# A nanobody against a Bacillus LXG domain-containing protein

Target, an LXG domain-containing protein from Bacillus: MNAKLSEYGKYLQNMGSILIKLSDEIVFLSNSSGEDTHQKLVAYTKNFDENLKGLKTTKPPNIILEEHSILIHGLNEMSNAFQHMINSIDYTENNFNVDEYNVSLSIINKNKNSLLNTVEQILNKIIHSLF

Starting binder, a nanobody (VHH) of 118 residues: QVQLVESGGGLVQPGGSLRLSCVASGFTFSDDLMNWFRQAPGKEREFVAGVGYSEGSTYYADSVKGRFTVSRDDAKNTVYLQMNSLKPEDTGVYYCKRNKKYSAPPLWGQGTQVTVSS

Structure prediction before any mutation:
Amino acid sequence: MNAKLSEYGKYLQNMGSILIKLSDEIVFLSNSSGEDTHQKLVAYTKNFDENLKGLKTTKPPNIILEEHSILIHGLNEMSNAFQHMINSIDYTENNFNVDEYNVSLSIINKNKNSLLNTVEQILNKIIHSLF
Amino acid sequence: QVQLVESGGGLVQPGGSLRLSCVASGFTFSDDLMNWFRQAPGKEREFVAGVGYSEGSTYYADSVKGRFTVSRDDAKNTVYLQMNSLKPEDTGVYYCKRNKKYSAPPLWGQGTQVTVSS
Repeated sequence: MNAKLSEYGKYLQNMGSILIKLSDEIVFLSNSSGEDTHQKLVAYTKNFDENLKGLKTTKPPNIILEEHSILIHGLNEMSNAFQHMINSIDYTENNFNVDEYNVSLSIINKNKNSLLNTVEQILNKIIHSLF
Repeated sequence: QVQLVESGGGLVQPGGSLRLSCVASGFTFSDDLMNWFRQAPGKEREFVAGVGYSEGSTYYADSVKGRFTVSRDDAKNTVYLQMNSLKPEDTGVYYCKRNKKYSAPPLWGQGTQVTVSS
């Protein structure tokens, strides 16, 4: 296995883990304690964005080029949705924009399962190609 | 002096079109999420449309989907809202909002009035 395949696989696995945590429980995104919720959401989003950058800058195996393109588009949608969620919470002005929050949730809920399926498809193709 | 200035509002008949602009001064766009909000008299400010910081992903409130288009031109430090098939319900003051990536405090523009009336 070459170094680029191993590096891509690492980012993909990390991303899958990040998405599973979101899939298992949306509580940390929906818990409303103002500053604490905001800080947790920012930390989650930064970790998500770091792995997304890794996937964008690491060449995918040729056998998954189409799946990779679909994955990156969906992950970009999620990153923007997380920013909408962060922006809906203004704990310094004690203000919350429910419409912006709901747009974020709609995008997240729409994309989450499709992204997990795409990650699984990519992993299966890579594993299958080893033999 | 960091600010957002909206323009392009006005009076228009139902079914008409307007194009709003939001020009940033005192900073340049980078990792900024840019949104349009509106506020009708006696109502809370509501989200209309937004454009993301990467790849230009766009998001819309259900009430404007298919009629409004948001876009950004980072070279001109400008965000646009193209509003087509306008309805009386679209009447309100339209505000541009900027959030820096991961930042809590937003920057708001002063607003531009849009009135849809026969």

The site was mostly helical, spanning parts of the target's His38 to Asp49, Asn76 to Asn87 and Asp99 to Ile107 stretches, along with loop residues Ile89 to Glu93 and Asn97. Numbering runs sequentially along each chain and follows no antibody scheme.

Every structure and outcome here reflects how a prediction model saw the interface, and none was measured in a laboratory. Each variant carried one substitution in the binder and was compared with the best design so far.

## Tyr102 in CDR3 and the CDR2 contacts

The first variant changed Tyr102 to Phe. The tyrosine had packed against the target's Thr45 and Lys46 and hydrogen-bonded to Asp49, while its backbone bonded to Gln83. The substitution was predicted to impair binding, and the model could not place the nanobody with confidence. Phenylalanine lacks only the hydroxyl, which suggests that the bond to Asp49 mattered.

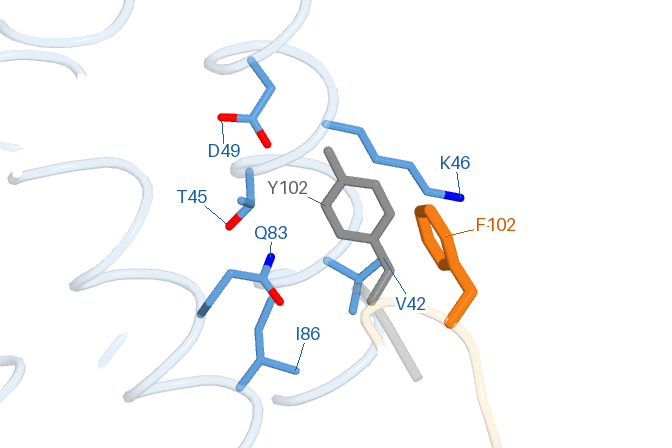
Tyr102 to Phe, laid onto the earlier design's pose near the target's Thr45, Lys46 and Asp49, with the old side chain gray, the new one orange and target residues blue. In every panel, a dashed line is a polar contact in that particular model; the description keeps to bonds found in a majority of the models.

In CDR2, Tyr59 was changed to Asn. Its side chain had hydrogen-bonded to the target's Asn80 and rested on Asn80, His84 and Ile107. By the model, this variant was less likely to bind, and no reliable pose emerged. Asparagine can form hydrogen bonds, but it is probably too short and polar to cover that surface.

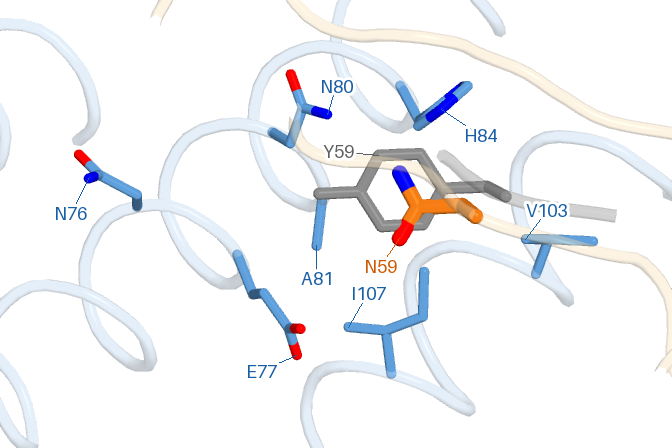
Tyr59 to Asn, with the target's Asn80, His84 and Ile107.

Tyr59 to Met replaced the same ring on Asn80, His84 and Ile107 with a flexible, nonpolar chain. Predicted binding was about unchanged, so tyrosine stayed. Methionine lost the Asn80 contacts but lay against the target's His84, Val103, Ser104 and Ile107. Elsewhere, the binder's Ser57 packed on Asn80 and its Arg45 gained a backbone hydrogen bond with the target's Asn97. These gains apparently offset the loss.

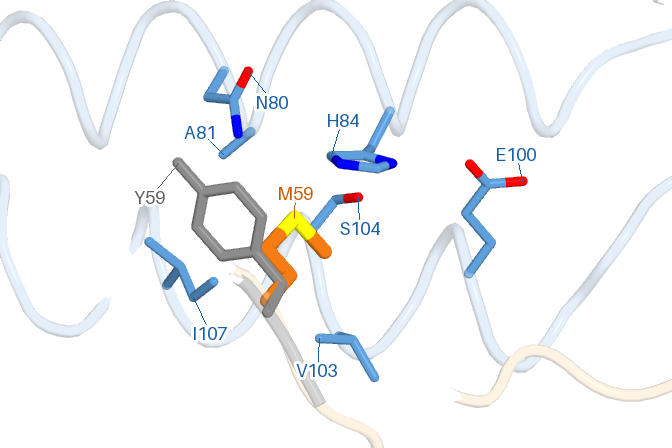
Tyr59 to Met, with the target's His84, Val103, Ser104 and Ile107.

Ser57 to Gly removed a CDR2 hydroxyl that had hydrogen-bonded to the target's Glu77 and Asn80. This was expected neither to help nor to hurt, and serine was retained. Glycine made no lasting contact, so those bonds seemed to contribute little, perhaps because water could satisfy the same groups.

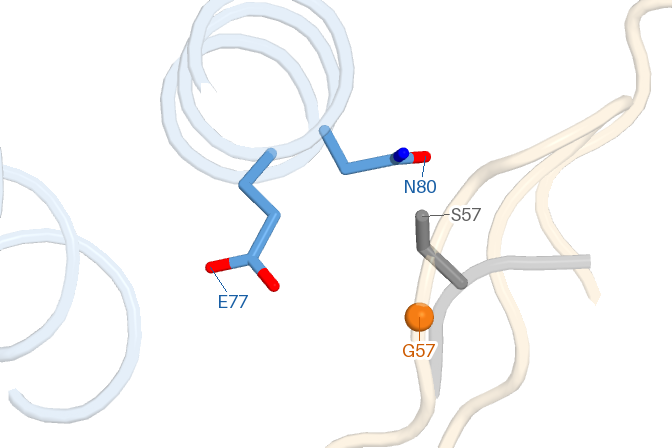
Ser57 to Gly, with the target's Glu77 and Asn80.

## Along CDR3

Pro105, which had no consistent contact with the target, was changed to Arg. The substitution was computed to be favorable and entered the best design so far. Arginine only grazed the target's Thr92, too little to explain the gain. A freer backbone or a positive charge near the acidic target loop might have contributed.

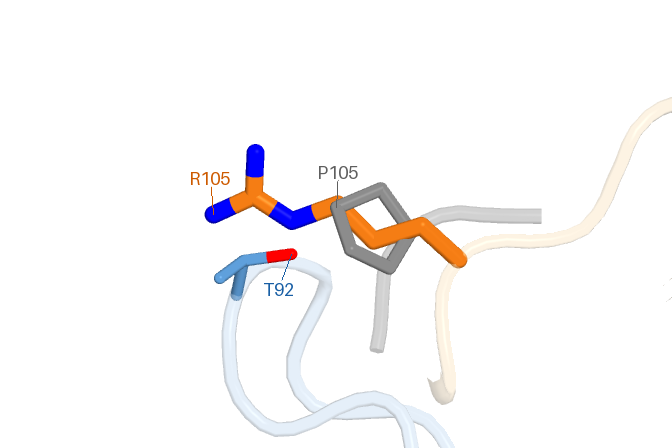
Pro105 to Arg, with the target's Thr92.

Next came Asn99 to Ser, shortening a side chain that had both packed on and hydrogen-bonded to the target's Asn87. This was expected to hurt binding, and the complex no longer had a dependable pose. Serine probably could not reach far enough to replace the amide against Asn87.

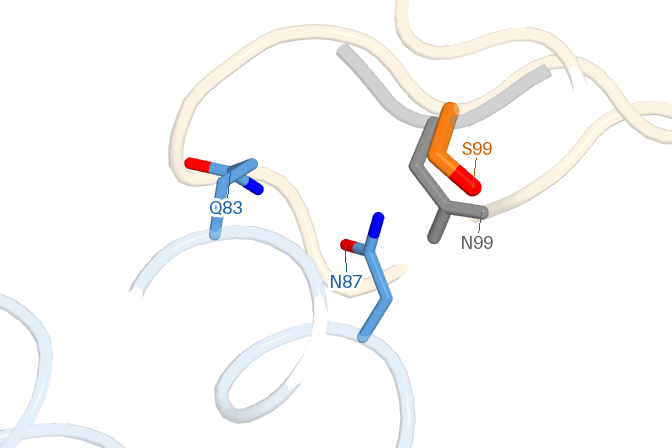
Asn99 to Ser, with the target's Gln83 and Asn87.

Lys101 to Arg kept the positive charge at a position that had formed a salt bridge with the target's Asp49. The model rated this variant more likely to bind, and it was carried forward. Arginine preserved the bridge and added a hydrogen bond to the target's Ser79, while the binder's Tyr53 gained packing on Asn80. The broad guanidinium group plausibly let one side chain engage both helices.

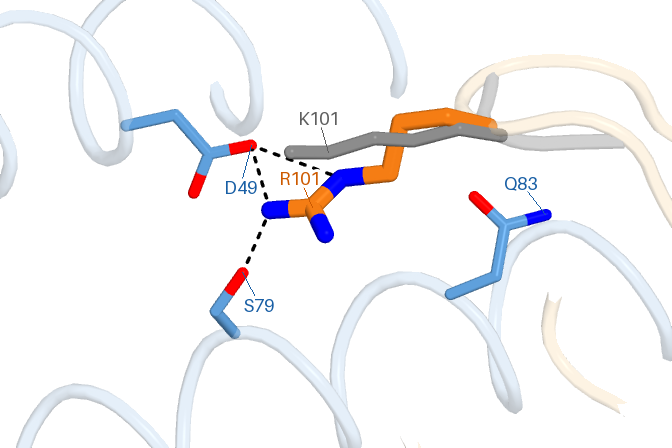
Lys101 to Arg, with the target's Asp49, Ser79 and Gln83.

## Position 59 and the middle of CDR3

Tyr59 to Leu was tried with the tyrosine now lying on the target's Asn80, His84, Val103 and Ile107 and still hydrogen-bonded to Asn80. Binding was predicted to be impaired. Leucine kept the other packing but let go of Asn80, as did the binder's Tyr53, and the binder's Phe47 shifted from the target's Asp99 to Glu100. Methionine had also lost Asn80 without penalty, so leucine's shorter, branched shape may have compensated less well, although the two were tested in different backgrounds.

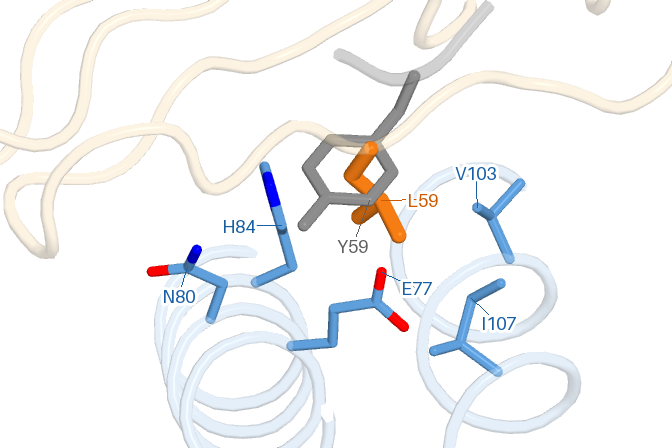
Tyr59 to Leu, with the target's Asn80, His84, Val103 and Ile107.

Lys100 to Tyr altered a CDR3 residue that had only brushed the target's Gln83. The result was computed to be strongly unfavorable, with no trustworthy placement of the binder. So light a contact did not account for this; the lysine may have supported the loop's shape or supplied useful charge.

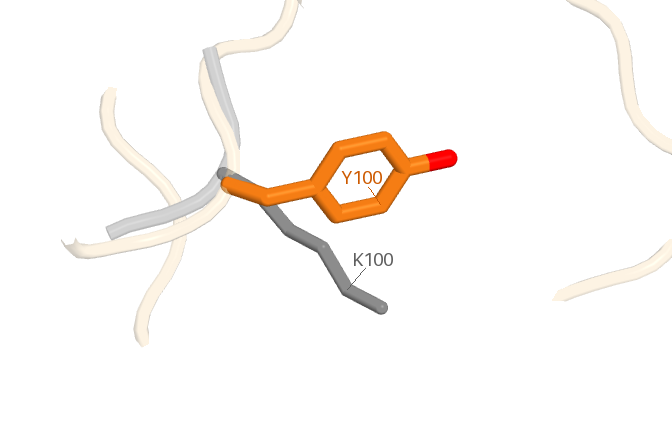
Lys100 to Tyr, with no target residue close enough to be drawn.

Tyr59 to Asp put a carboxylate where the ring had covered the target's Asn80, His84, Val103 and Ile107. By the model, the variant was far less likely to bind, and its pose was uncertain. Aspartate probably shared asparagine's lack of reach, with the added cost of a negative charge near a partly nonpolar patch and the target's Glu77.

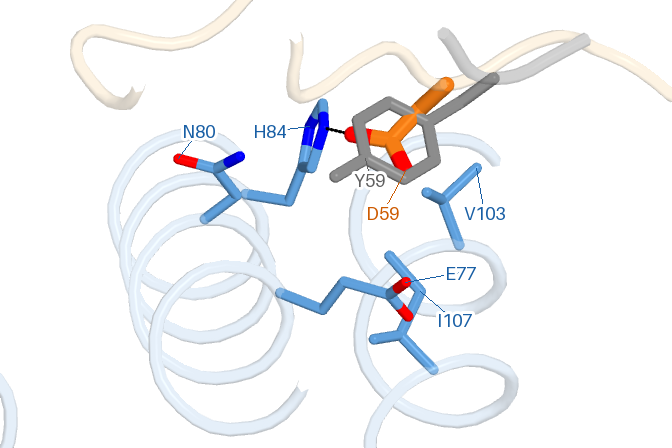
Tyr59 to Asp, with the target's Glu77, Asn80, His84, Val103 and Ile107.

## CDR3 between the target's helices and loop

Ala104 to Phe enlarged a side chain that, in the best design so far, packed only on the target's Ile86. The substitution was predicted to improve binding and was kept. The ring settled against the target's His38, Val42, Ile86, Ile89 and Tyr91, and the residue made a backbone-to-backbone hydrogen bond with Tyr91. It appeared to fill a largely hydrophobic hollow that alanine had left open.

Other contacts moved too. The binder's Arg45 formed a salt bridge with the target's Glu93, Lys97 bonded to the backbone of Asn87, and Arg105 packed on Tyr91. Meanwhile, the binder's Phe37, Tyr53 and Ser103 lost contacts with Glu100, Asn80 and Gln83, respectively.

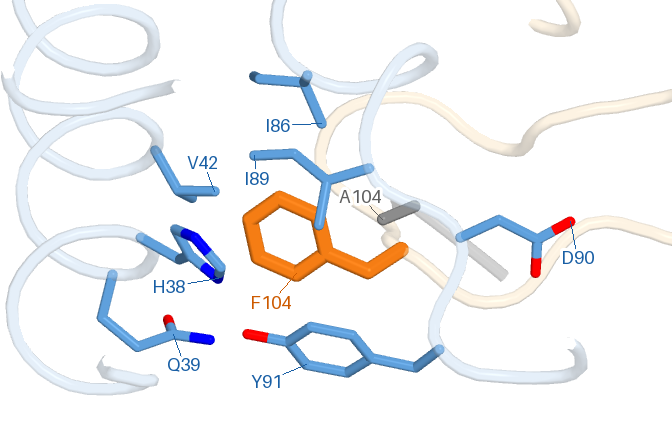
Ala104 to Phe, with the target's His38, Val42, Ile86, Ile89 and Tyr91.

Tyr102 to Thr exchanged the aromatic side chain for a small hydroxyl-bearing one. The tyrosine had lain along the target's Val42, Thr45 and Lys46, with hydrogen bonds to Asp49 and, through its backbone, Gln83. This was expected to hurt badly, and the model found no convincing pose. Taken with the phenylalanine variant, it suggested that the position needed both the ring and a hydroxyl at its far end.

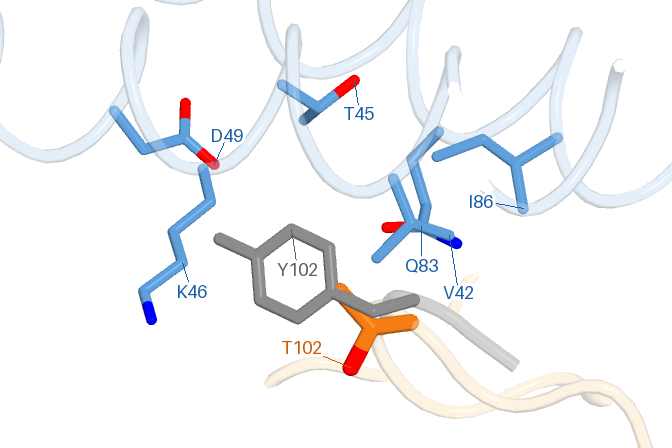
Tyr102 to Thr, with the target's Val42, Thr45, Lys46 and Asp49.

The neighboring Ser103, in only faint contact with the target's Gln83, Ile86 and Asn87, was changed to Gly. A large loss of binding was predicted, and the docking became unreliable. The contacts offered little explanation, but glycine may have loosened the backbone that positioned Tyr102 and Phe104.

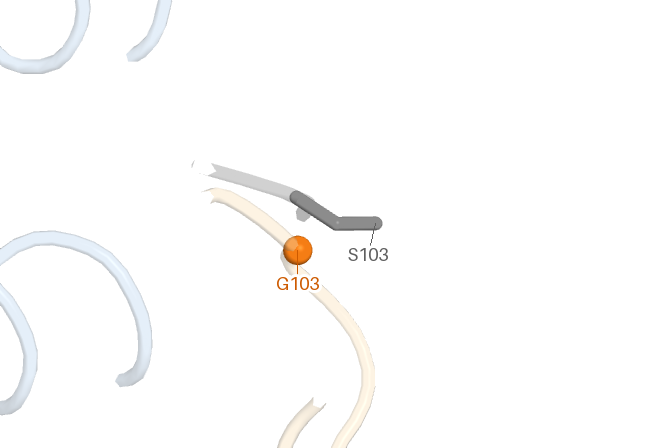
Ser103 to Gly, with no target residue close enough to be drawn.

## The surface around the target's His84

Tyr59 to Lys introduced a long, positively charged chain. By then the tyrosine hydrogen-bonded to the target's Glu77 as well as Asn80, and still covered Asn80, His84, Val103 and Ile107. The change was computed to be unfavorable. Lysine merely skimmed His84, suggesting that length was not enough when the tip was charged.

Across the interface, the binder's Trp108 gained contacts with the target's Asp90 and Glu93, and its Glu46 moved away from the like-charged Asp99. However, the binder's Asn35 lost its hydrogen bond to Glu100, and Phe37 came off Asn97.

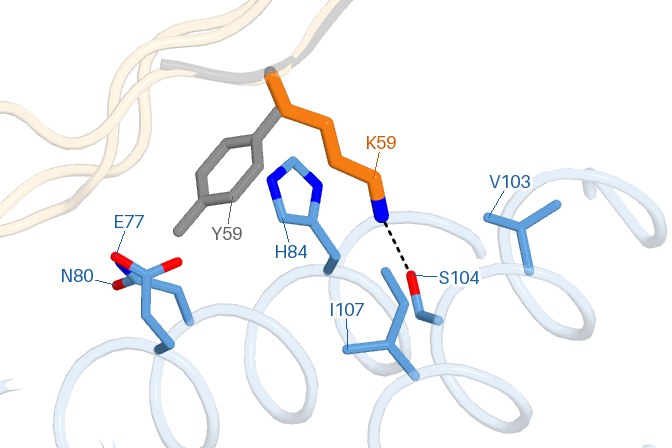
Tyr59 to Lys, with the target's Glu77, Asn80, His84, Val103 and Ile107.

In CDR1, Leu33 to Thr shrank a side chain that had packed on the target's Gln83. This was expected to help, and the variant became the best design so far. Threonine touched Gln83 and Asn87 only lightly, but the binder's Phe47 gained packing on His84 and Glu100, and Phe37 on Glu100. Hydrogen bonds were lost between the binder's Asn35 and Glu100, the Phe47 backbone and Asp99, and Tyr59 and Glu77. The smaller residue may have let the framework rings settle closer.

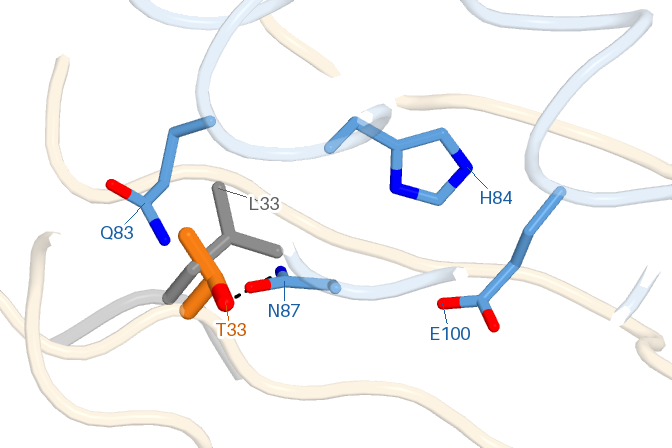
Leu33 to Thr, with the target's Gln83, His84, Asn87 and Glu100.

Asn35 to Trp placed a bulky ring where asparagine had made only glancing contact with the target's His84, Asn87 and Glu100. The model judged the variant much less likely to bind and gave no credible pose. Tryptophan probably did not fit in the space between the two proteins.

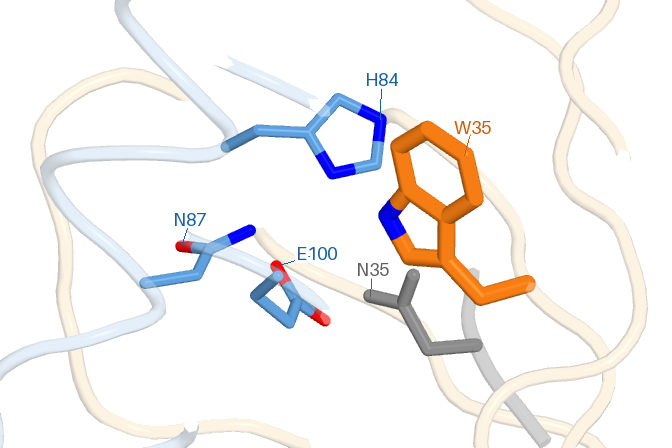
Asn35 to Trp, with the target's His84, Asn87 and Glu100.

## What this target wants from a binder

The best design overall combined Leu33 to Thr, Lys101 to Arg, Ala104 to Phe and Pro105 to Arg. It was predicted to bind far better than the starting nanobody, with a confidently modelled interface.

Its sequence: QVQLVESGGGLVQPGGSLRLSCVASGFTFSDDTMNWFRQAPGKEREFVAGVGYSEGSTYYADSVKGRFTVSRDDAKNTVYLQMNSLKPEDTGVYYCKRNKRYSFRPLWGQGTQVTVSS

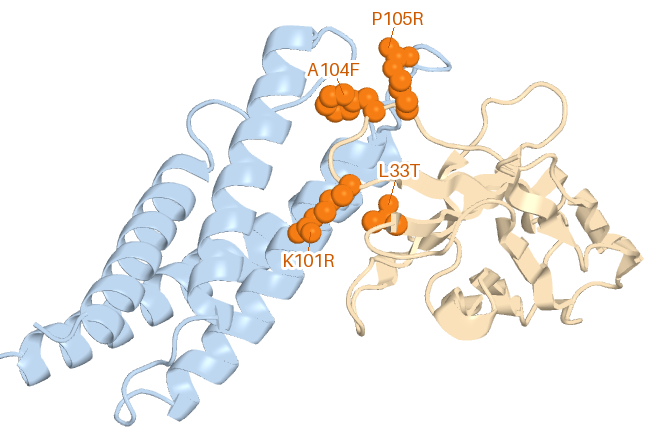
The whole final complex, with the target pale blue, the binder pale orange and the side chains that differ from the start as orange spheres.

The predictions favored an interface carried largely by CDR3: tyrosine at 102 and arginine at 101 to engage the target's Asp49, phenylalanine at 104 in the hollow lined by Val42, Ile86, Ile89 and Tyr91, and asparagine at 99 against Asn87. Arginine was preferred to proline at 105, beside the target's loop. In CDR2, position 59 suited a long, uncharged side chain over the target's His84, Val103 and Ile107, with methionine about matching tyrosine in its one test.

Modest side chains were favored at binder positions 33 and 35, near where the framework's Phe37 and Phe47 met the target's Glu100. Salt bridges from the binder's Lys97 to Glu100 and Arg45 to Glu93 were also modelled, though never tested by substitution.

The predictions argued against short or charged residues at 59, removing the ring or hydroxyl at 102, and tryptophan at 35. They also disfavored tyrosine for Lys100 and glycine for Ser103, a reminder that residues with little target contact may still support the interface.